Client: Which surface of the target does this binder cover?

Consultant: The target is shikimate kinase from Hydrogenothermaceae. The binder, a helical minibinder of 74 residues, lies across several of its helices and neighbouring loops, where hydrophobic side chains sit among many charged ones.

Client: Here is the target sequence: MRNIYLVGFMGSGKSTVGKLLAEKLGFRFVDIDQEIEKEEGKKIKDIFREKGESYFRDLEKRMIERFLGSKNLVVSTGGGLGADSENMRKMKENGTVIWLDTPLETVFERCKGDDERPLLKKNRKEIKELFEKRKKIYAQADIRISTEGKSPYQIVNEILGRIR

And here is the starting binder: MVDYDEMMDRIEEAARNGASKEERIALIESFIRELDAELDRIRADSKAKPSEKFDAKLMHEVLQHMKEKVRAEQ

The two are predicted to dock like this:
């Protein structure tokens, strides 16, 4: 069975949903960021600091290429990896890409609900710009699943209904 | 405690004051290092709220995005 790739903005539940989905399918779960850290022997932040962003983006691309020869994986991707057009194209060619769609408003509500202090006191267009930029690429996924108001089990059941 | 509005204000001010692309990138990179340190402190704090980690991670990605925008300027 072809691989399943989960893409989405941070806070969309990719790892939680991915682990449960893999369990239900009898697939292996892979978190790309964890695989990169294991192979490099360093945290991603240290890779960025010591070797730069370009080096890290090349590691992401190499990891996707490694998966092209594999099957029966559920792959959780980092928010930036899944928002790259070439990565999206390769994942769609190798498997089924599923966008876990979490509204930006939910991101802001999370910040407010913690202690009544917002993450930012001023509206900053850069957050919306990042979200909208990434959403344009995520929307190229084969399947969109809205996460709002759903448990991980509900999300996985919806995915299972869509891929069969 | 990290003041994310102050970080954003300082980046905007550097642009208004005519800082070079290299200077603006260096400023953003210094803030990314502060967020890396904040994430280390959060991971070591068993009482840290999940929202603190989420906030630091979100702003880390926003700062990377801003750096890319500066690099792409004509």
């Amino acid at each position: 069975m072809r691989n399943i790739y989960l893409v989405g903005f941070m806070g969309s539940g990719k790892s939680t949903v991915g682990k449960l989905l893999a369990e239900k399918l009898g697939f292996r779960f892979v978190d790309i960021d964890q695989e990169i850290e294991k192979e490099e022997g360093k945290k991603i932040k240290d890779i960025f600091r010591e070797k730069g962003e370009s080096y890290f983006r090349d590691l992401e691309k190499r990891m996707i290429e490694r998966f092209l020869g594999s099957k029966n994986l559920v792959v959780s991707t980092g928010g930036g990896l899944g928002a790259d057009s070439e990565n999206m194209r390769k994942m769609k060619e190798n498997g089924t890409v599923i966008w876990l769609d979490t509204p930006l408003e939910t991101v802001f509500e999370r910040c407010k609900g913690d202690d009544e202090r917002p993450l930012l006191k001023k509206n900053r267009k850069e957050i919306k710009e990042l979200f909208e930029k990434r959403k344009k690429i995520y929307a190229q996924a084969d399947i969109r699943i809205s996460t709002e108001g759903k448990s991980p089990y509900q999300i996985v059941n919806e995915i299972l209904g869509r891929i069969r | 405690m990290v003041d994310y509005d102050e970080m954003m204000d300082r980046i905007e001010e550097a642009a208004r004051n005519g800082a070079s692309k290299e200077e603006r990138i260096a400023l953003i990179e210094s803030f990314i290092r502060e967020l890396d340190a904040e994430l280390d402190r959060i991971r070591a704090d068993s009482k840290a709220k999940p929202s603190e980690k989420f906030d630091a991670k979100l702003m880390h990605e926003v700062l990377q995005h801003m750096k890319e925008k500066v690099r792409a300027e004509q």

What are your answers based on?

Consultant: The structures and their effects on binding are all computed predictions, not measurements.

Client: Asp5, in the binder's first helix, touches target Leu120 and Lys121, hydrogen-bonds to the backbone of Lys121 and Lys122, and forms a salt bridge with Arg124. Does p.Asp5Ala leave affinity intact?

Consultant: No, predicted affinity drops. Ala5 only rests against target Lys122, and binder Ser51 picks up target Arg117. The lost polar bonds probably matter in this setting. The starting design remains the current lead.

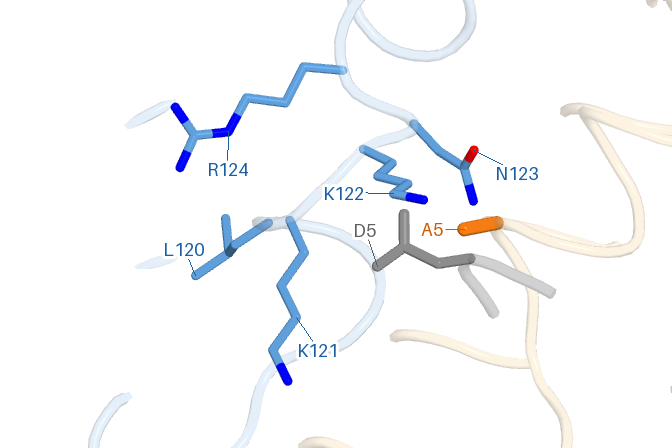
The site of p.Asp5Ala, with the old side chain in gray, the new one in orange and target Leu120 through Arg124 in blue. Throughout, dashed lines are the polar contacts of just the one model drawn; the text goes by what most predictions agree on, which may be fewer bonds.

Client: Arg43, in the binder's second helix, just grazes target Lys45. What's the binding outcome of p.Arg43Gly?

Consultant: No meaningful shift is predicted. Gly43 has no lasting contact, and binder Asp36 slips off target Lys45. The arginine apparently offers little net benefit.

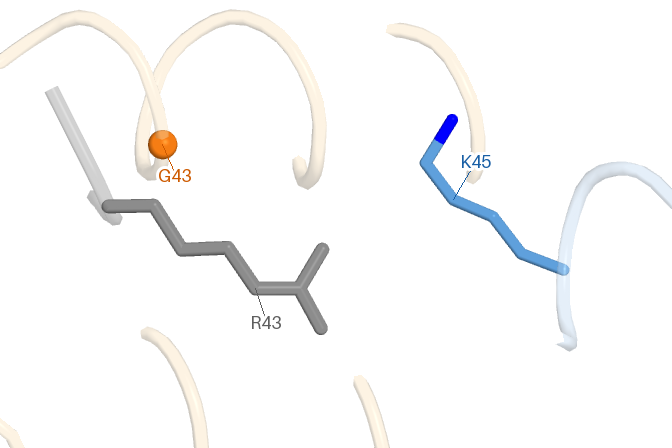
The mutation p.Arg43Gly beside target Lys45.

Client: One mutant pairs p.Asp5Lys, at that hydrogen-bonding aspartate, with p.Asp55Pro, at a third-helix residue lying against target Leu119. Any binding benefit?

Consultant: None. It's a large predicted liability. Lys5 touches only target Leu119, Pro55 meets target Cys111 and Glu116, and binder Asp9 loses its salt bridge to target Lys122. Lysine may be repelled by this basic stretch, and proline may distort the helix, but their effects can't be separated.

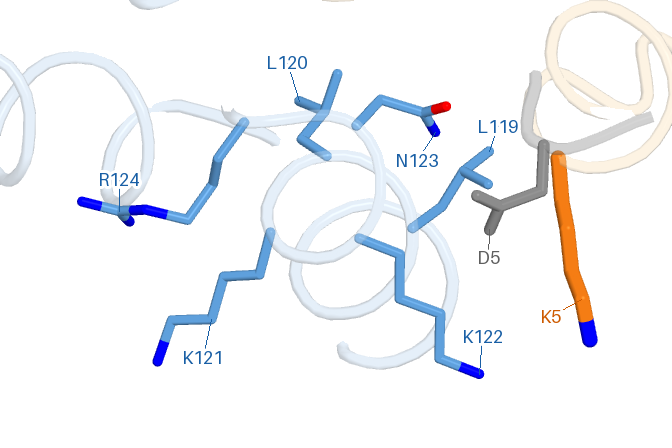
The mutation p.Asp5Lys with target Leu119 through Arg124.

Client: Binder Lys69, in the third helix, forms a salt bridge with target Glu129. How would you describe the impact of p.Lys69Phe on binding?

Consultant: Negative, according to the prediction. Phe69 finds no stable partner, so the mutant seems to give up a charge pair for nothing.

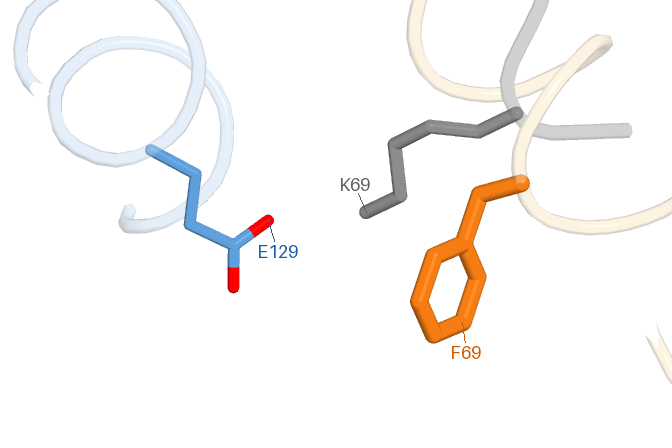
The mutation p.Lys69Phe near target Glu129.

Client: Binder Met8, in the first helix, lies against target Arg124 and Glu126, and binder Asp36, in the second, against target Lys45. Claim: the mutant with p.Met8His and p.Asp36Ile binds better than the current lead. Agree or disagree?

Consultant: Agree, it's predicted to bind better, and it becomes the current lead. His8 hydrogen-bonds to target Glu126 and the Lys122 backbone while touching Asn123. Ile36 lies along target Lys45 and Arg49. Elsewhere, binder Met59 gains target Asn123, and binder His60 gains target Phe48. Histidine offers polar bonds that methionine lacks, and isoleucine may suit the hydrocarbon stems of basic side chains. Either or both could be responsible.

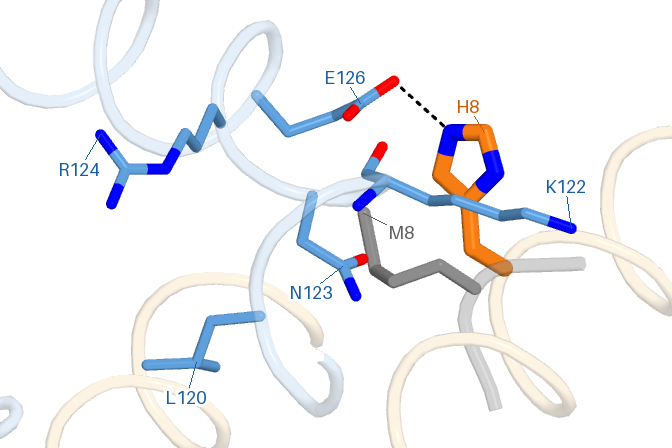
The mutation p.Met8His among target Leu120, Lys122, Asn123, Arg124 and Glu126.

Client: Take p.His8Lys, replacing that histidine, with p.Phe54Leu, where the binder's third helix meets target Met10, Val107 and Cys111. Does the pair leave affinity intact?

Consultant: No, predicted affinity drops sharply. The binder can't be placed reliably on the target, so there are no new contacts to interpret. Losing the histidine's bonds, the aromatic ring's packing, or both could explain it.

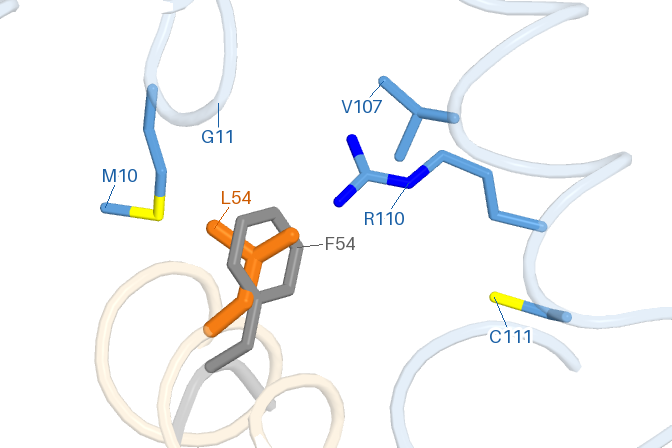
The mutation p.Phe54Leu with target Met10, Gly11, Val107, Arg110 and Cys111.

Client: What's the binding outcome of p.Phe54Asn alone, at that same patch?

Consultant: A large predicted reduction. Asn54 only brushes target Met10. New hydrogen bonds from binder Ser51 and His65, to target Asp114 and Glu129 respectively, don't compensate. This greasy patch probably needs a large nonpolar side chain.

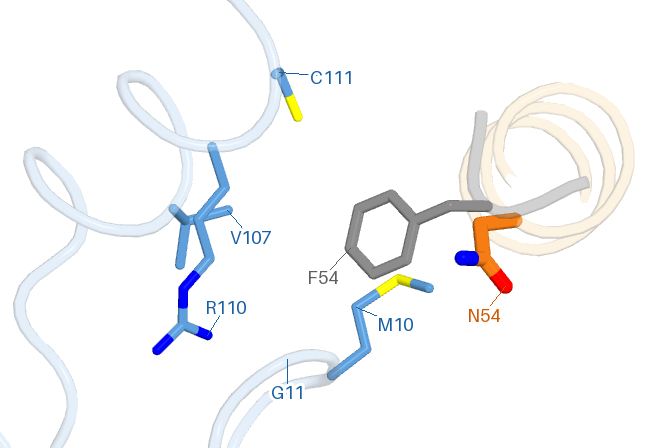
The mutation p.Phe54Asn facing target Met10, Gly11, Val107, Arg110 and Cys111.

Client: In the current lead, binder Arg43 sits near target Lys45, another positive charge. Any binding benefit from p.Arg43Asp?

Consultant: Yes, a predicted benefit. Asp43 forms a salt bridge with target Lys45, and binder Ile36 reaches target Phe48, although binder Glu68 loses its bridge to target Lys133. Since glycine here makes no difference in the starting design, the gain likely comes from adding attraction more than from removing repulsion. This mutant is now the current lead.

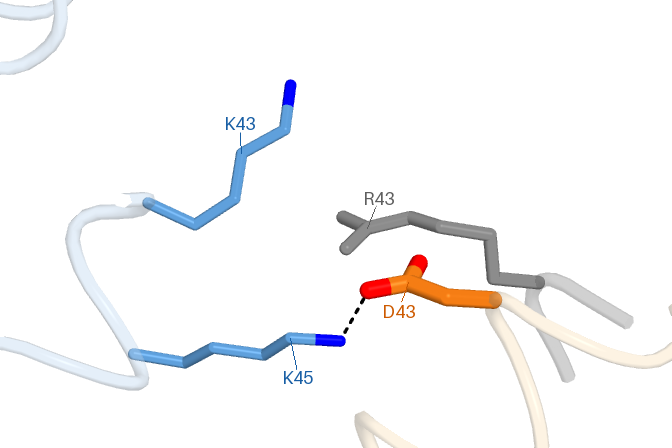
The mutation p.Arg43Asp beside target Lys43 and Lys45.

Client: His65, in the binder's third helix, rests on target Glu129 and Leu130. How would you describe the impact of p.His65Phe?

Consultant: Negligible for predicted binding. Phe65 keeps both contacts and adds target Lys133. Either ring seems able to cover this spot, and the current lead keeps histidine.

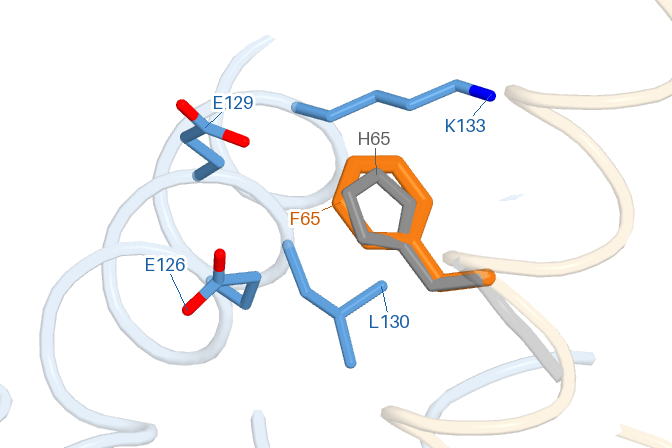
The mutation p.His65Phe with target Glu126, Glu129, Leu130 and Lys133.

Client: Binder Asp5 now shares a backbone-to-backbone hydrogen bond with target Leu119 and still bonds to the backbone of Lys121 and Lys122. Claim: the p.Asp5Phe mutant binds better than the current lead. Agree or disagree?

Consultant: Disagree; it's predicted to bind worse. Phe5 touches target Lys122 without those bonds. Nearby, binder Tyr4 loses target Leu120 and Asn123, and binder His8 also loses Asn123. The bulky ring probably unsettles its neighbours.

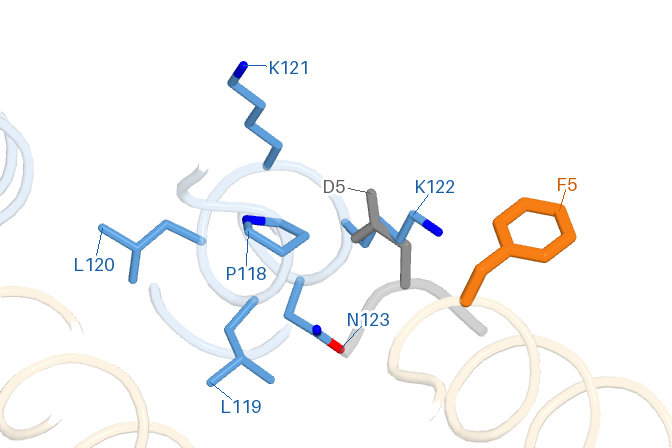
The mutation p.Asp5Phe along target Pro118 through Asn123.

Client: With those same aspartate bonds at stake, does p.Asp5Ala leave the current lead's affinity intact?

Consultant: Yes, predicted affinity is intact, unlike in the starting design. Ala5 touches only target Lys122. Binder Tyr4, Asp55 and Met59 leave target Leu120, but Tyr4 gains target Pro118, Asp55 gains target Leu119, and binder Lys49 pairs with target Asp114. Perhaps the revised interface, with His8 holding the same stretch, can accommodate a small residue here. With no gain, Asp5 stays.

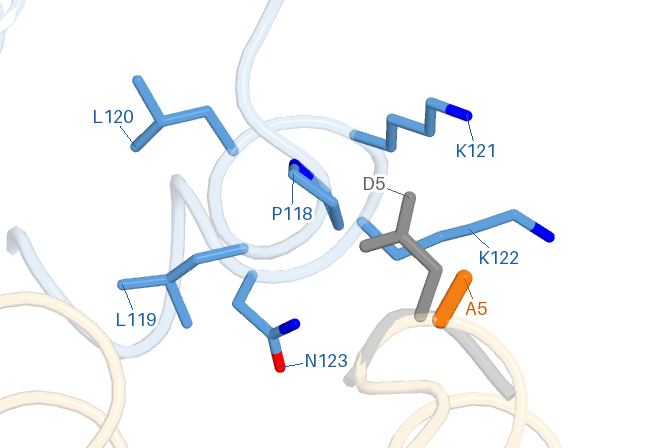
The mutation p.Asp5Ala along target Pro118 through Asn123.

Client: Gln64, in the binder's third helix, now leans on target Glu53. What's the binding outcome of p.Gln64Phe?

Consultant: No meaningful shift is expected. Phe64 leans on the same glutamate, which presumably offers a hydrophobic ring little reward.

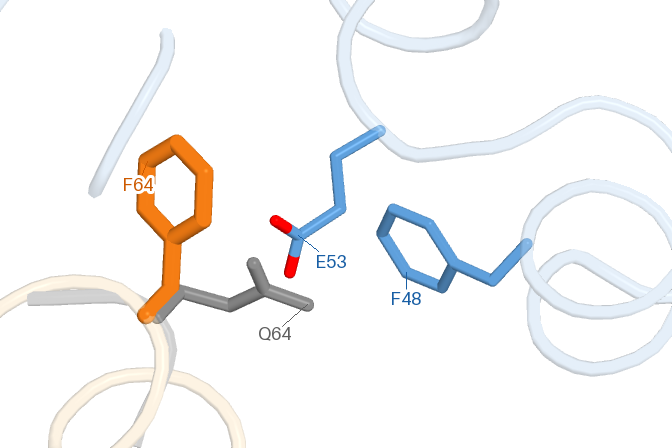
The mutation p.Gln64Phe near target Phe48 and Glu53.

Client: Any binding benefit from combining p.Gln64Phe with p.Lys67Arg? Binder Lys67, a turn further along, has no persistent contact with the target.

Consultant: No benefit, no harm, as modelled. Phe64 touches target Phe48 and Glu53, and Arg67 forms a salt bridge with that glutamate. Meanwhile binder Ile36 loses target Lys45 and Phe48, so gains and losses may cancel.

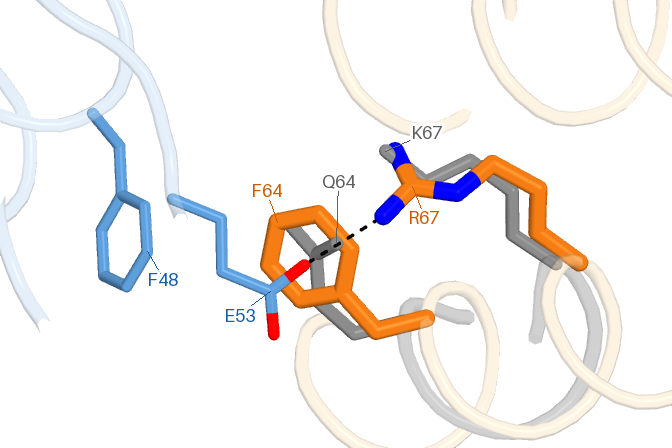
The mutations p.Gln64Phe and p.Lys67Arg with target Phe48 and Glu53.

Client: How would you describe the impact of p.Lys67Arg by itself, replacing only that unengaged lysine?

Consultant: Most likely negligible for computed binding. Arg67 again pairs with target Glu53, binder Gln64 gains target Phe48 and Arg57, and binder Phe54 gains target Phe108. The added contacts don't explain the flat result. The current lead keeps Gln64 and Lys67.

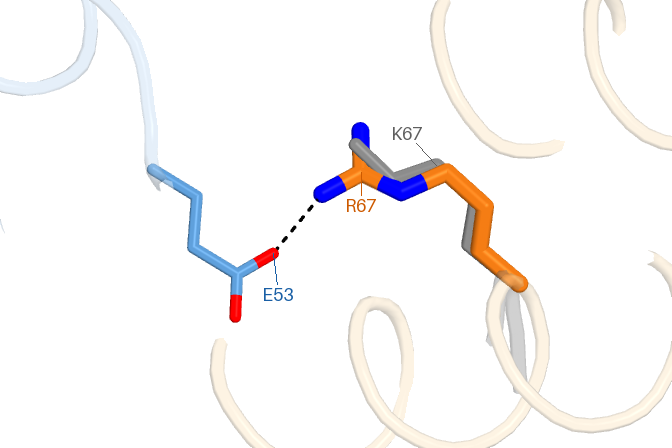
The mutation p.Lys67Arg beside target Glu53.

Client: Binder Asp5 bonds to the target backbone, while binder Met59, in the third helix, contacts target Leu120 and Asn123. Claim: the mutant with p.Asp5Trp and p.Met59His binds better than the current lead. Agree or disagree?

Consultant: Disagree; it's predicted to bind far worse. Trp5 contacts only target Leu119, and His59 scarcely reaches target Leu119 and Ile127. Binder Tyr4 loses target Leu120 and Asn123, and binder His8 loses its bond to the target Lys122 backbone. Bulk at position 5 may again be disruptive, and histidine may pack less well than flexible methionine, but each mutation's share is unknown.

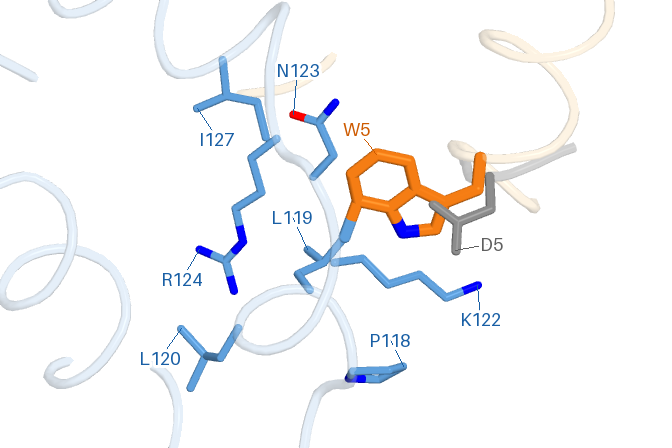
The mutation p.Asp5Trp among target Pro118, Leu119, Leu120, Lys122, Asn123, Arg124 and Ile127.

Client: Ser46 lies in a binder loop and doesn't consistently touch the target. Does p.Ser46Pro leave affinity intact?

Consultant: Yes, predicted affinity is intact. Pro46 also stays clear of the target, and the loop apparently tolerates its rigidity. The mutation isn't carried forward.

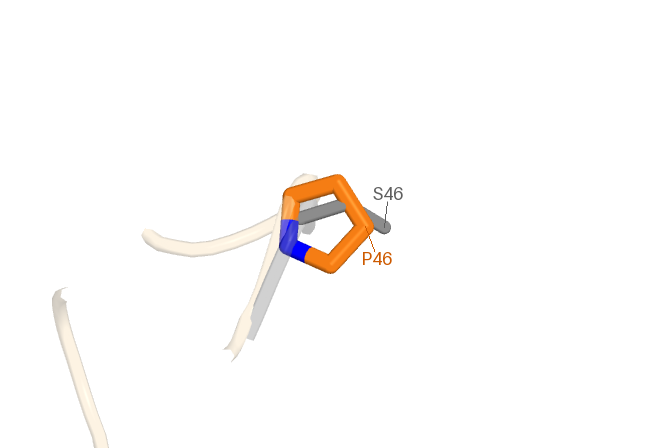
The mutation p.Ser46Pro, with no target residue near enough to show.

Client: Which design is best overall?

Consultant: The one carrying p.Met8His, p.Asp36Ile and p.Arg43Asp. It's predicted to bind far better than the starting design, and its interface is modelled with confidence.

Its sequence is: MVDYDEMHDRIEEAARNGASKEERIALIESFIRELIAELDRIDADSKAKPSEKFDAKLMHEVLQHMKEKVRAEQ

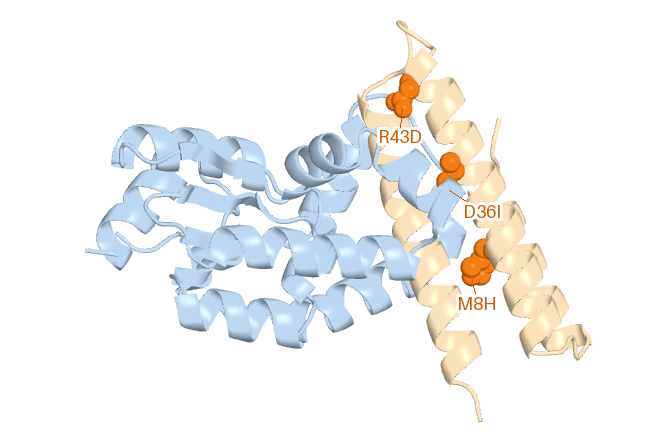
The whole final complex, with the target in pale blue, the binder in pale orange and the side chains from p.Met8His, p.Asp36Ile and p.Arg43Asp as orange spheres.

Client: So what does this target want from a binder?

Consultant: The predictions favor a hydrophobic anchor supported by well-matched polar contacts. On the binder's third helix, that means a large nonpolar residue like Phe54 against target Met10, Val107 and Cys111, and a positive charge like Lys69 opposite target Glu129. Binder Leu58 and Met59 add packing, though neither is changed alone.

On the second helix, they favor an acid at position 43, joining binder Asp40 against target Lys45. They also favor His8 and Ile36 as a pair, one hydrogen-bonding to target Lys122 and Glu126, the other lying across target Lys45, Phe48 and Arg49. At binder position 5, aspartate is the safest choice because it can bond to the target backbone; alanine is tolerated only in the improved design.

The predictions argue against bulky rings at binder position 5, a small polar residue at 54, and trading the charge at 69 for a ring. Lysine at 5 and a helix proline at 55 are suspect too, though seen only together. Extra contacts from binder positions 64, 65 and 67 bring no predicted gain, so touching more of this target isn't enough by itself.